The target was a Bacillales protein containing a regulator of ribonuclease activity B domain, with the sequence: MNLFSRKFPNDEDGQVLKMLYKQGVDFKELQNVDFFVAVPDKNSGESLLITLKNKDFNCELVQDDETKEWTCYCFVRMLLNHQDIIDVQKQLDELSKPYGGYSDGWGVMVD

The starting binder was a nanobody, with the sequence: QVQLVESGGGMVQPGGSLRLSCAASGFIYSIYFMSWVRRAPGKGPEWVSTISHASRLRSYADSVKGRFTISRDNAKNTLYLQMNSLKPEDTALYYCATTNYLSPDNFGHWGQGTQVTVSS

Backbone model:
């Protein structure tokens, strides 16, 4: 149990974490964190999905019904730690580059 | 405290259009998926549409595809539903809700709803 007030980095990810903490999200429990990886087309997304599955990411390839853009949408059960959030985004970004993809944000899903 | 307030409902003839809004406060709006859900008279809730936190992913129920457009403005903490080519079966109380998936069957916070009535 963390008995001290939390401080968060001043970057974009840190500001999101700070607001989650203020809202009462339990940082001592695993959370459902979702990460988005943009890809240029379906074939690139299907290839990336295989790579992500081989790295033990739980992802699915989805298409935006409006723009028809493709995204690998990945779920990670993890603690809300600033460096870990950055590290996952960097890993997804690097894994996606061969397919023309890039890391495109993250969110926390309520149960 | 979390608050979701829907507005923009009303009465309209078949074939008409309405634009619904949902004002969010009390949480970090930009990190949540947001949905529209409707409840027709005498029926349970029916999922209508979902938009991801950065507006990258949108999904629609088959019954509204091509007629409804979901959007959000994270700077204004607002969710929208543009409803075109309205039909009598679209008559319902429309809610915005937080969610954790693009085609959800479970929702977090809910609003009070705004009534849409489509009749001649």
């Amino acid at each position: 149990m963390n008995l001290f007030s939390r401080k968060f980095p001043n970057d974009e990810d840190g500001q999101v974490l700070k607001m989650l903490y203020k809202q009462g999200v339990d940082f001592k429990e695993l959370q459902n964190v979702d990460f988005f990886v943009a890809v240029p087309d379906k074939n690139s997304g299907e290839s990336l999905l295989i790579t992500l599955k081989n790295k033990d990411f739980n992802c699915e390839l989805v298409q935006d019904d409006e723009t028809k853009e493709w995204t690998c949408y990945c779920f990670v059960r993890m603690l809300l730690n600033h460096q870990d959030i950055i590290d996952v985004q960097k890993q997804l970004d690097e894994l996606s580059k061969p397919y023309g993809g890039y890391s495109d944000g993250w969110g926390v899903m309520v149960d | 405290q979390v608050q979701l307030v829907e507005s923009g409902g009303g009465m309209v003839q078949p074939g008409g259009s309405l634009r619904l809004s949902c004002a969010a406060s009390g949480f970090i709006y930009s990190i949540y998926f947001m949905s529209w859900v409707r409840r027709a008279p005498g029926k349970g809730p029916e999922w209508v549409s979902t938009i991801s936190h950065a507006s990258r992913l949108r999904s629609y129920a088959d019954s509204v595809k091509g007629r409804f457009t979901i959007s959000r403005d994270n700077a204004k903490n607002t969710l929208y539903l543009q409803m075109n080519s309205l039909k009598p079966e679209d008559t319902a109380l429309y809610y915005c809700a937080t969610t954790n998936y693009l085609s959800p069957d479970n929702f977090g916070h809910w609003g009070q709803g705004t009534q849409v009535t489509v009749s001649s």

The site spanned target strands bearing F36, V62, D64, Y73 and D104, a helix bearing Q23, and loops at D65–T67 and M109–D111. The binder's CDR1 met target Q23, Y73 and V110, its CDR2 lay across the strands and reached D65 and E66, and its CDR3 touched M109. Residues are numbered sequentially along each chain, not by an antibody convention. Nothing was measured in a laboratory; every structure and effect was computed. Each mutant was made from the current lead, initially the starting binder.

The predicted consequence of R56D, in CDR2, was weakened binding. The arginine had rested against target D104 and formed a salt bridge with it. The mutant could not be placed reliably, plausibly because aspartate turned that attraction into repulsion between like charges.

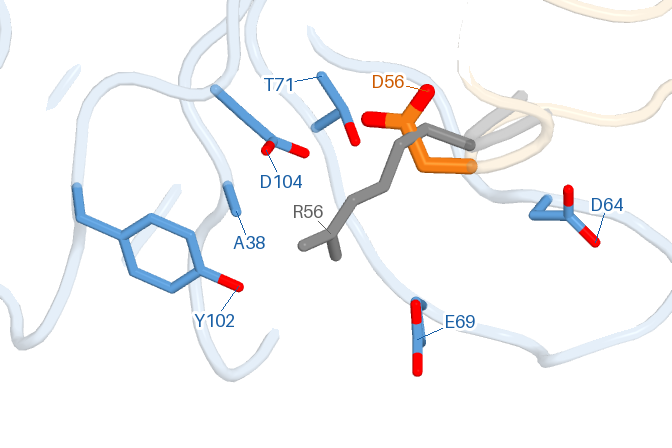
R56D is shown near target D64, T71 and D104, with the old side chain gray, the new one orange and target residues blue. These views use one predicted model apiece and draw its polar contacts as dashes; only those that persist from model to model count as bonds in the text.

Mutant G26L, in CDR1, had lower predicted affinity than the current lead. The glycine had made no lasting contact with the target, and the mutant's placement was uncertain, so contacts did not explain the loss. The loop may have needed a backbone shape that glycine adopts more easily.

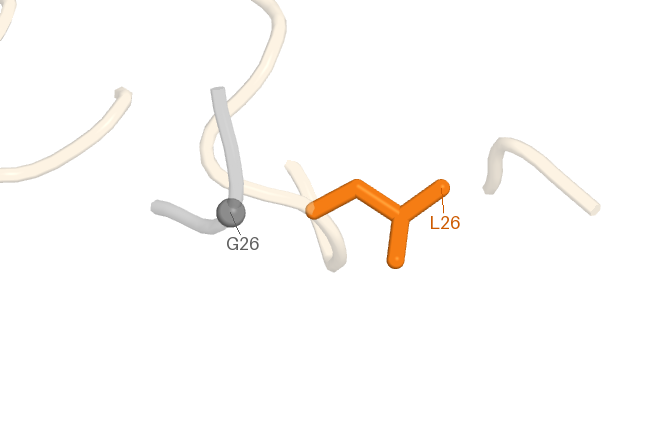
G26L is shown, with no target residue near enough to draw.

With L57H, in CDR2, modelled binding deteriorated. The leucine had nestled against target F36 and V62, whereas the mutant had no dependable binding geometry. A polar imidazole ring probably suited this hydrophobic patch less well.

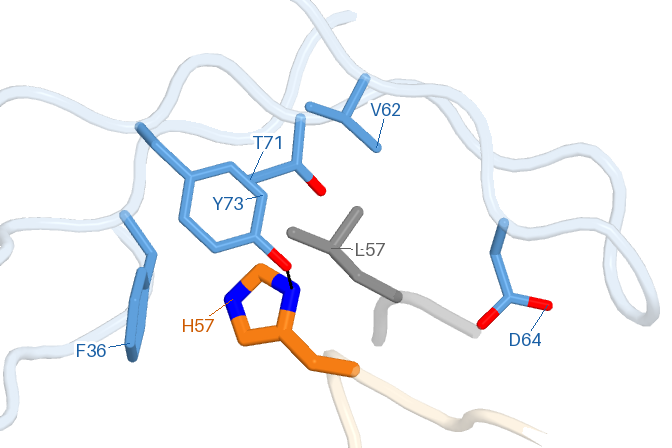
L57H is shown near target F36, V62 and Y73.

Predicted binding dropped with N100L, in CDR3. The asparagine had touched target M109. Although leucine might seem a natural partner for methionine, no convincing complex emerged, perhaps because the polar amide had helped to shape the binder's loop.

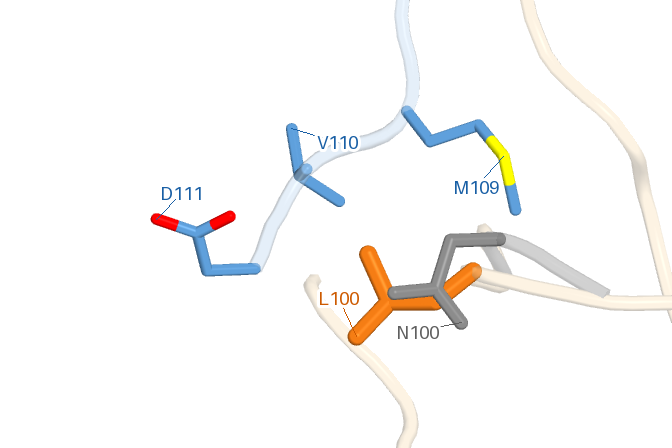
N100L is overlaid on the earlier pose, near target M109, V110 and D111.

The substitution I28T, in CDR1, was computed to weaken binding. The isoleucine had leaned on Q23 in the target helix, and the mutant's position was unresolved. Threonine keeps the β-branch but is smaller and more polar, so it may have covered the helix less effectively. The starting binder remained the current lead.

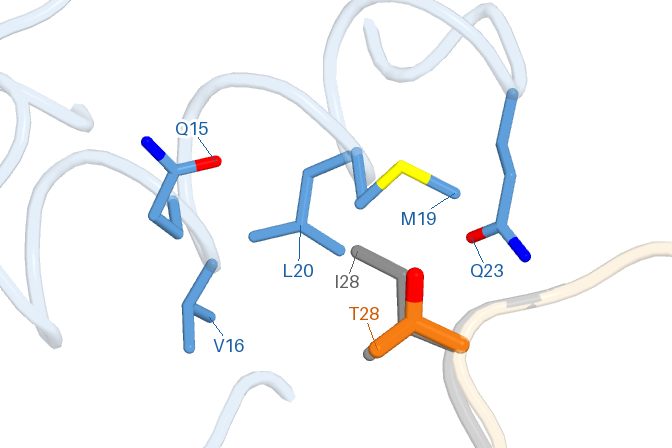
I28T is overlaid on the earlier pose, near target M19, L20 and Q23.

Mutant P104K, in CDR3, had higher predicted affinity and became the current lead. Neither proline nor lysine touched the target consistently, and binder N100 lost its contact with target M109, so the contacts offered no explanation. Greater backbone freedom or long-range attraction to the acidic target may have contributed.

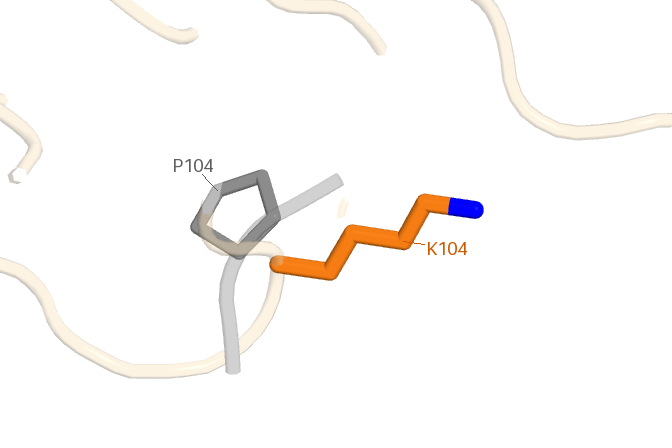
P104K is shown with the old binder overlaid on the new pose and no target residue near enough to draw.

With I31L, in CDR1, modelled binding improved, and the substitution was carried forward. Both isomers lay against target V108, M109 and V110 and formed a backbone-to-backbone hydrogen bond with V110. Leucine also reached target V25, suggesting that branching farther from the backbone fitted this hydrophobic surface better. Elsewhere, binder A54 lost contact with target F36.

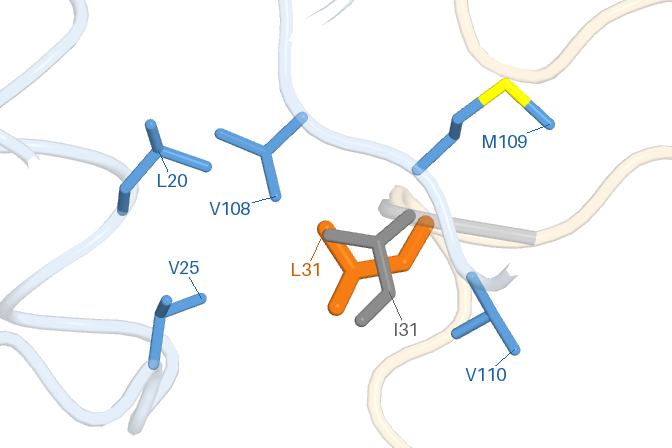
I31L is shown near target V25, V108, M109 and V110.

Predicted binding dropped sharply with R58Y, in CDR2. The arginine had formed a salt bridge with target D64, hydrogen-bonded through its backbone to D64 and D65, and touched E66. Tyrosine made no persistent contact, and the binder sat differently on the target. The positive charge had probably anchored CDR2 to this acidic stretch.

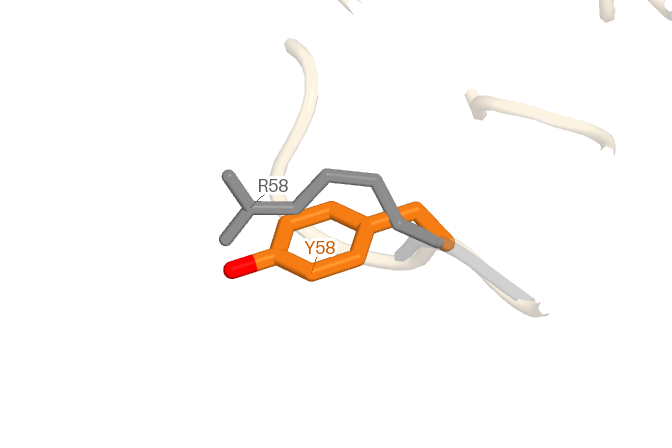
R58Y is shown with the old binder overlaid on the new pose and no target residue near enough to draw.

The computed effect of L57F, in CDR2, was weaker binding. In the current lead, the leucine touched target V62 and Y73; phenylalanine kept both and added Q63, so lost contacts were not the cause. Together with L57H, this suggested that a branched aliphatic chain fitted here better than a flat ring.

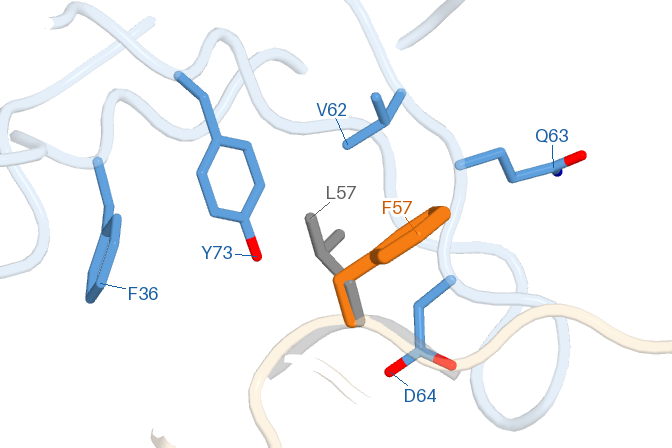
L57F is shown near target V62, Q63 and Y73.

Mutant Y32F, in CDR1, had far lower predicted affinity than the current lead. The ring still met target V110 without its hydroxyl. Elsewhere, binder R56 gained packing against target D104, while binder Y101 lost its hydrogen bond to target E60. The hydroxyl may have helped to organize the binder's loops, though its direct contacts gave no reason for so large a loss.

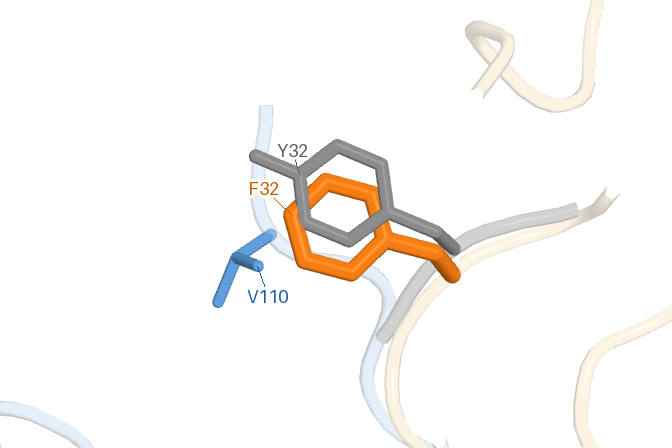
Y32F is shown beside target V110.

With R56W, in CDR2, modelled binding deteriorated greatly. In the current lead, the arginine lay against target F36 and held D104 by both a salt bridge and a hydrogen bond to its backbone. The bulky, neutral tryptophan yielded no reliable complex. As with R56D, losing the charge pair was a likely cause.

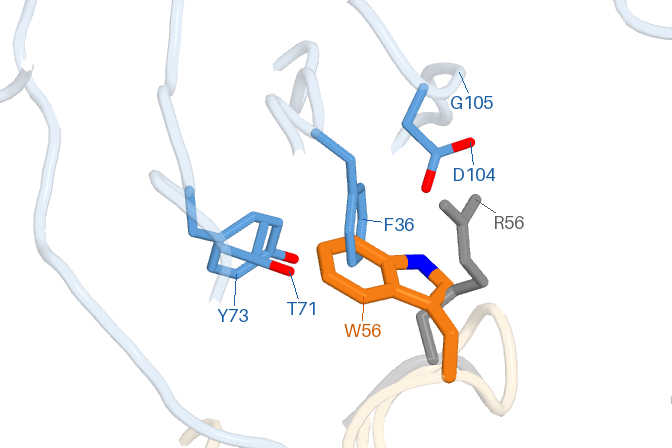
R56W is overlaid on the earlier pose, near target F36, Y73 and D104.

Predicted binding rose markedly with A54N, in CDR2, and this mutant became the current lead. The alanine no longer had a stable target contact, whereas asparagine reached F36, probably filling a gap. Binder L31 lost contact with target M109, and binder R56 gained packing against target D104. That packing had also appeared with Y32F, so it was unlikely to explain the gain alone.

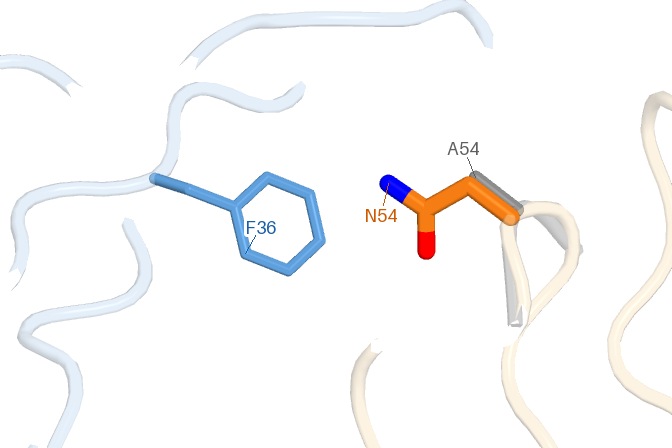
A54N is shown beside target F36.

The predicted consequence of S30D, in CDR1, was strengthened binding, and the substitution was kept. Serine had hydrogen-bonded to target Q23; aspartate retained a hydrogen bond and also pressed against that residue, while binder L31 regained target M109. A carboxylate is a good acceptor for a glutamine amide and may have seated the loop more snugly.

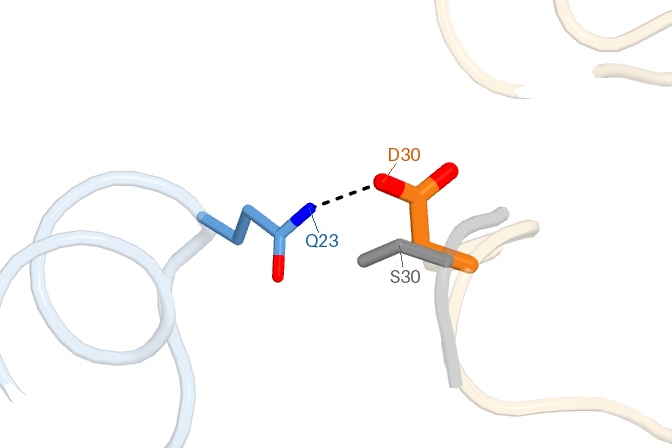
S30D is shown beside target Q23.

Mutant L31K, in CDR1, had much lower computed affinity than the current lead. The leucine had covered target V108, M109 and V110, with its backbone bonded to that of V110, but the mutant could not be positioned with any certainty. Burying a charge on a surface that accepted both isoleucine and leucine was probably costly.

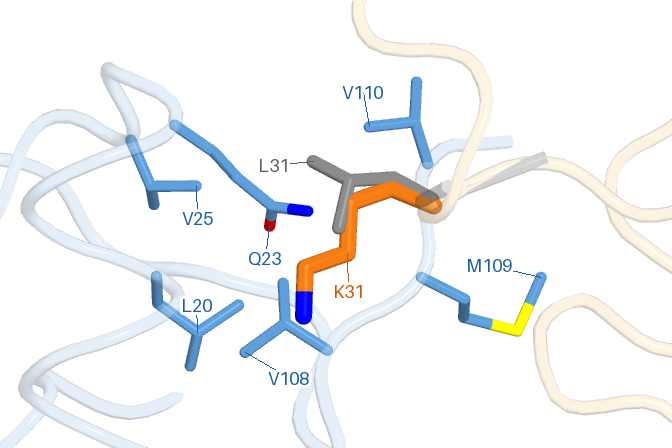
L31K is overlaid on the earlier pose, near target V25, V108, M109 and V110.

With N54S, in CDR2, modelled binding deteriorated steeply. Serine lost the asparagine's contact with target F36, and the binder shifted, its H53 meeting F36 instead. Binder D30 lost its packing against target Q23, and binder L31 lost both its contact with target M109 and its backbone bond to V110. Like alanine, serine seemed too short to engage F36 dependably.

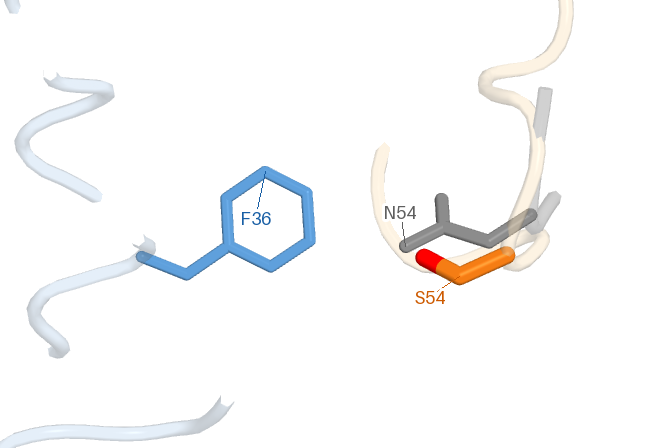
N54S is shown beside target F36.

Predicted binding dropped sharply when R58Y was tried again, now alongside binder N54 and D30. The arginine had held the same contacts with target D64, D65 and E66, and this time the mutant had no trustworthy placement. The gains elsewhere apparently could not replace this anchor.

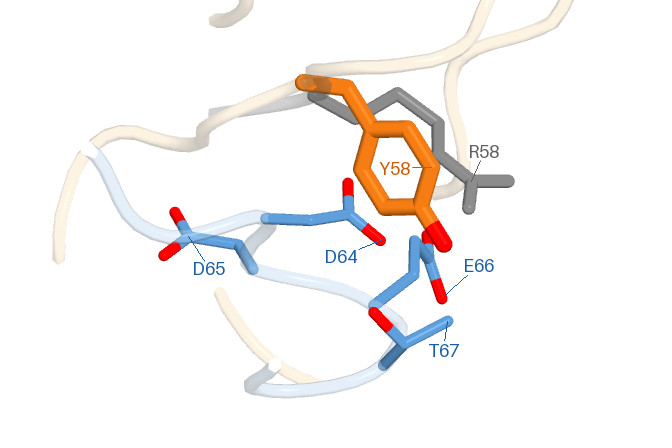
R58Y is overlaid on the earlier pose, near target D64, D65, E66 and T67.

The best design combined S30D, I31L, A54N and P104K. It had a confidently modelled interface and was predicted to bind far better than the starting binder. Its sequence was: QVQLVESGGGMVQPGGSLRLSCAASGFIYDLYFMSWVRRAPGKGPEWVSTISHNSRLRSYADSVKGRFTISRDNAKNTLYLQMNSLKPEDTALYYCATTNYLSKDNFGHWGQGTQVTVSS

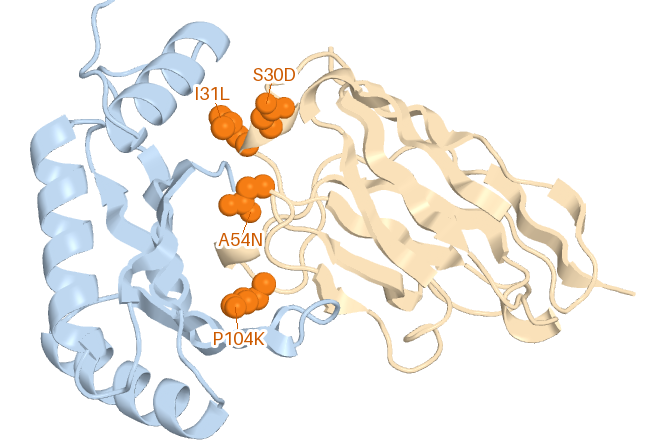
The final complex is shown with the target pale blue, the binder pale orange and the substituted side chains as orange spheres.

Overall, the predictions favored a binder that paired positive charges with the target's acids and fitted its hydrophobic patches closely. In CDR2, this meant arginines at 56 and 58 for target D104 and D64, leucine at 57 for target F36, V62 and Y73, and asparagine at 54 to reach F36. In CDR1, it meant isoleucine at 28 and aspartate at 30 against target Q23, leucine at 31 along target V108–V110, and tyrosine at 32 beside V110. Lysine was preferred to proline at binder position 104, without a direct contact. Binder F33, H53, Y60 and Y101–S103 completed the interface, with partners including target D34, E60, E66, Y73 and D111, but were never varied.

The predictions disfavored replacing either arginine, placing a ring at binder position 57 or a lysine at 31, shortening the side chain at 28 or 54, removing the hydroxyl at 32, and introducing leucine at 26 or 100.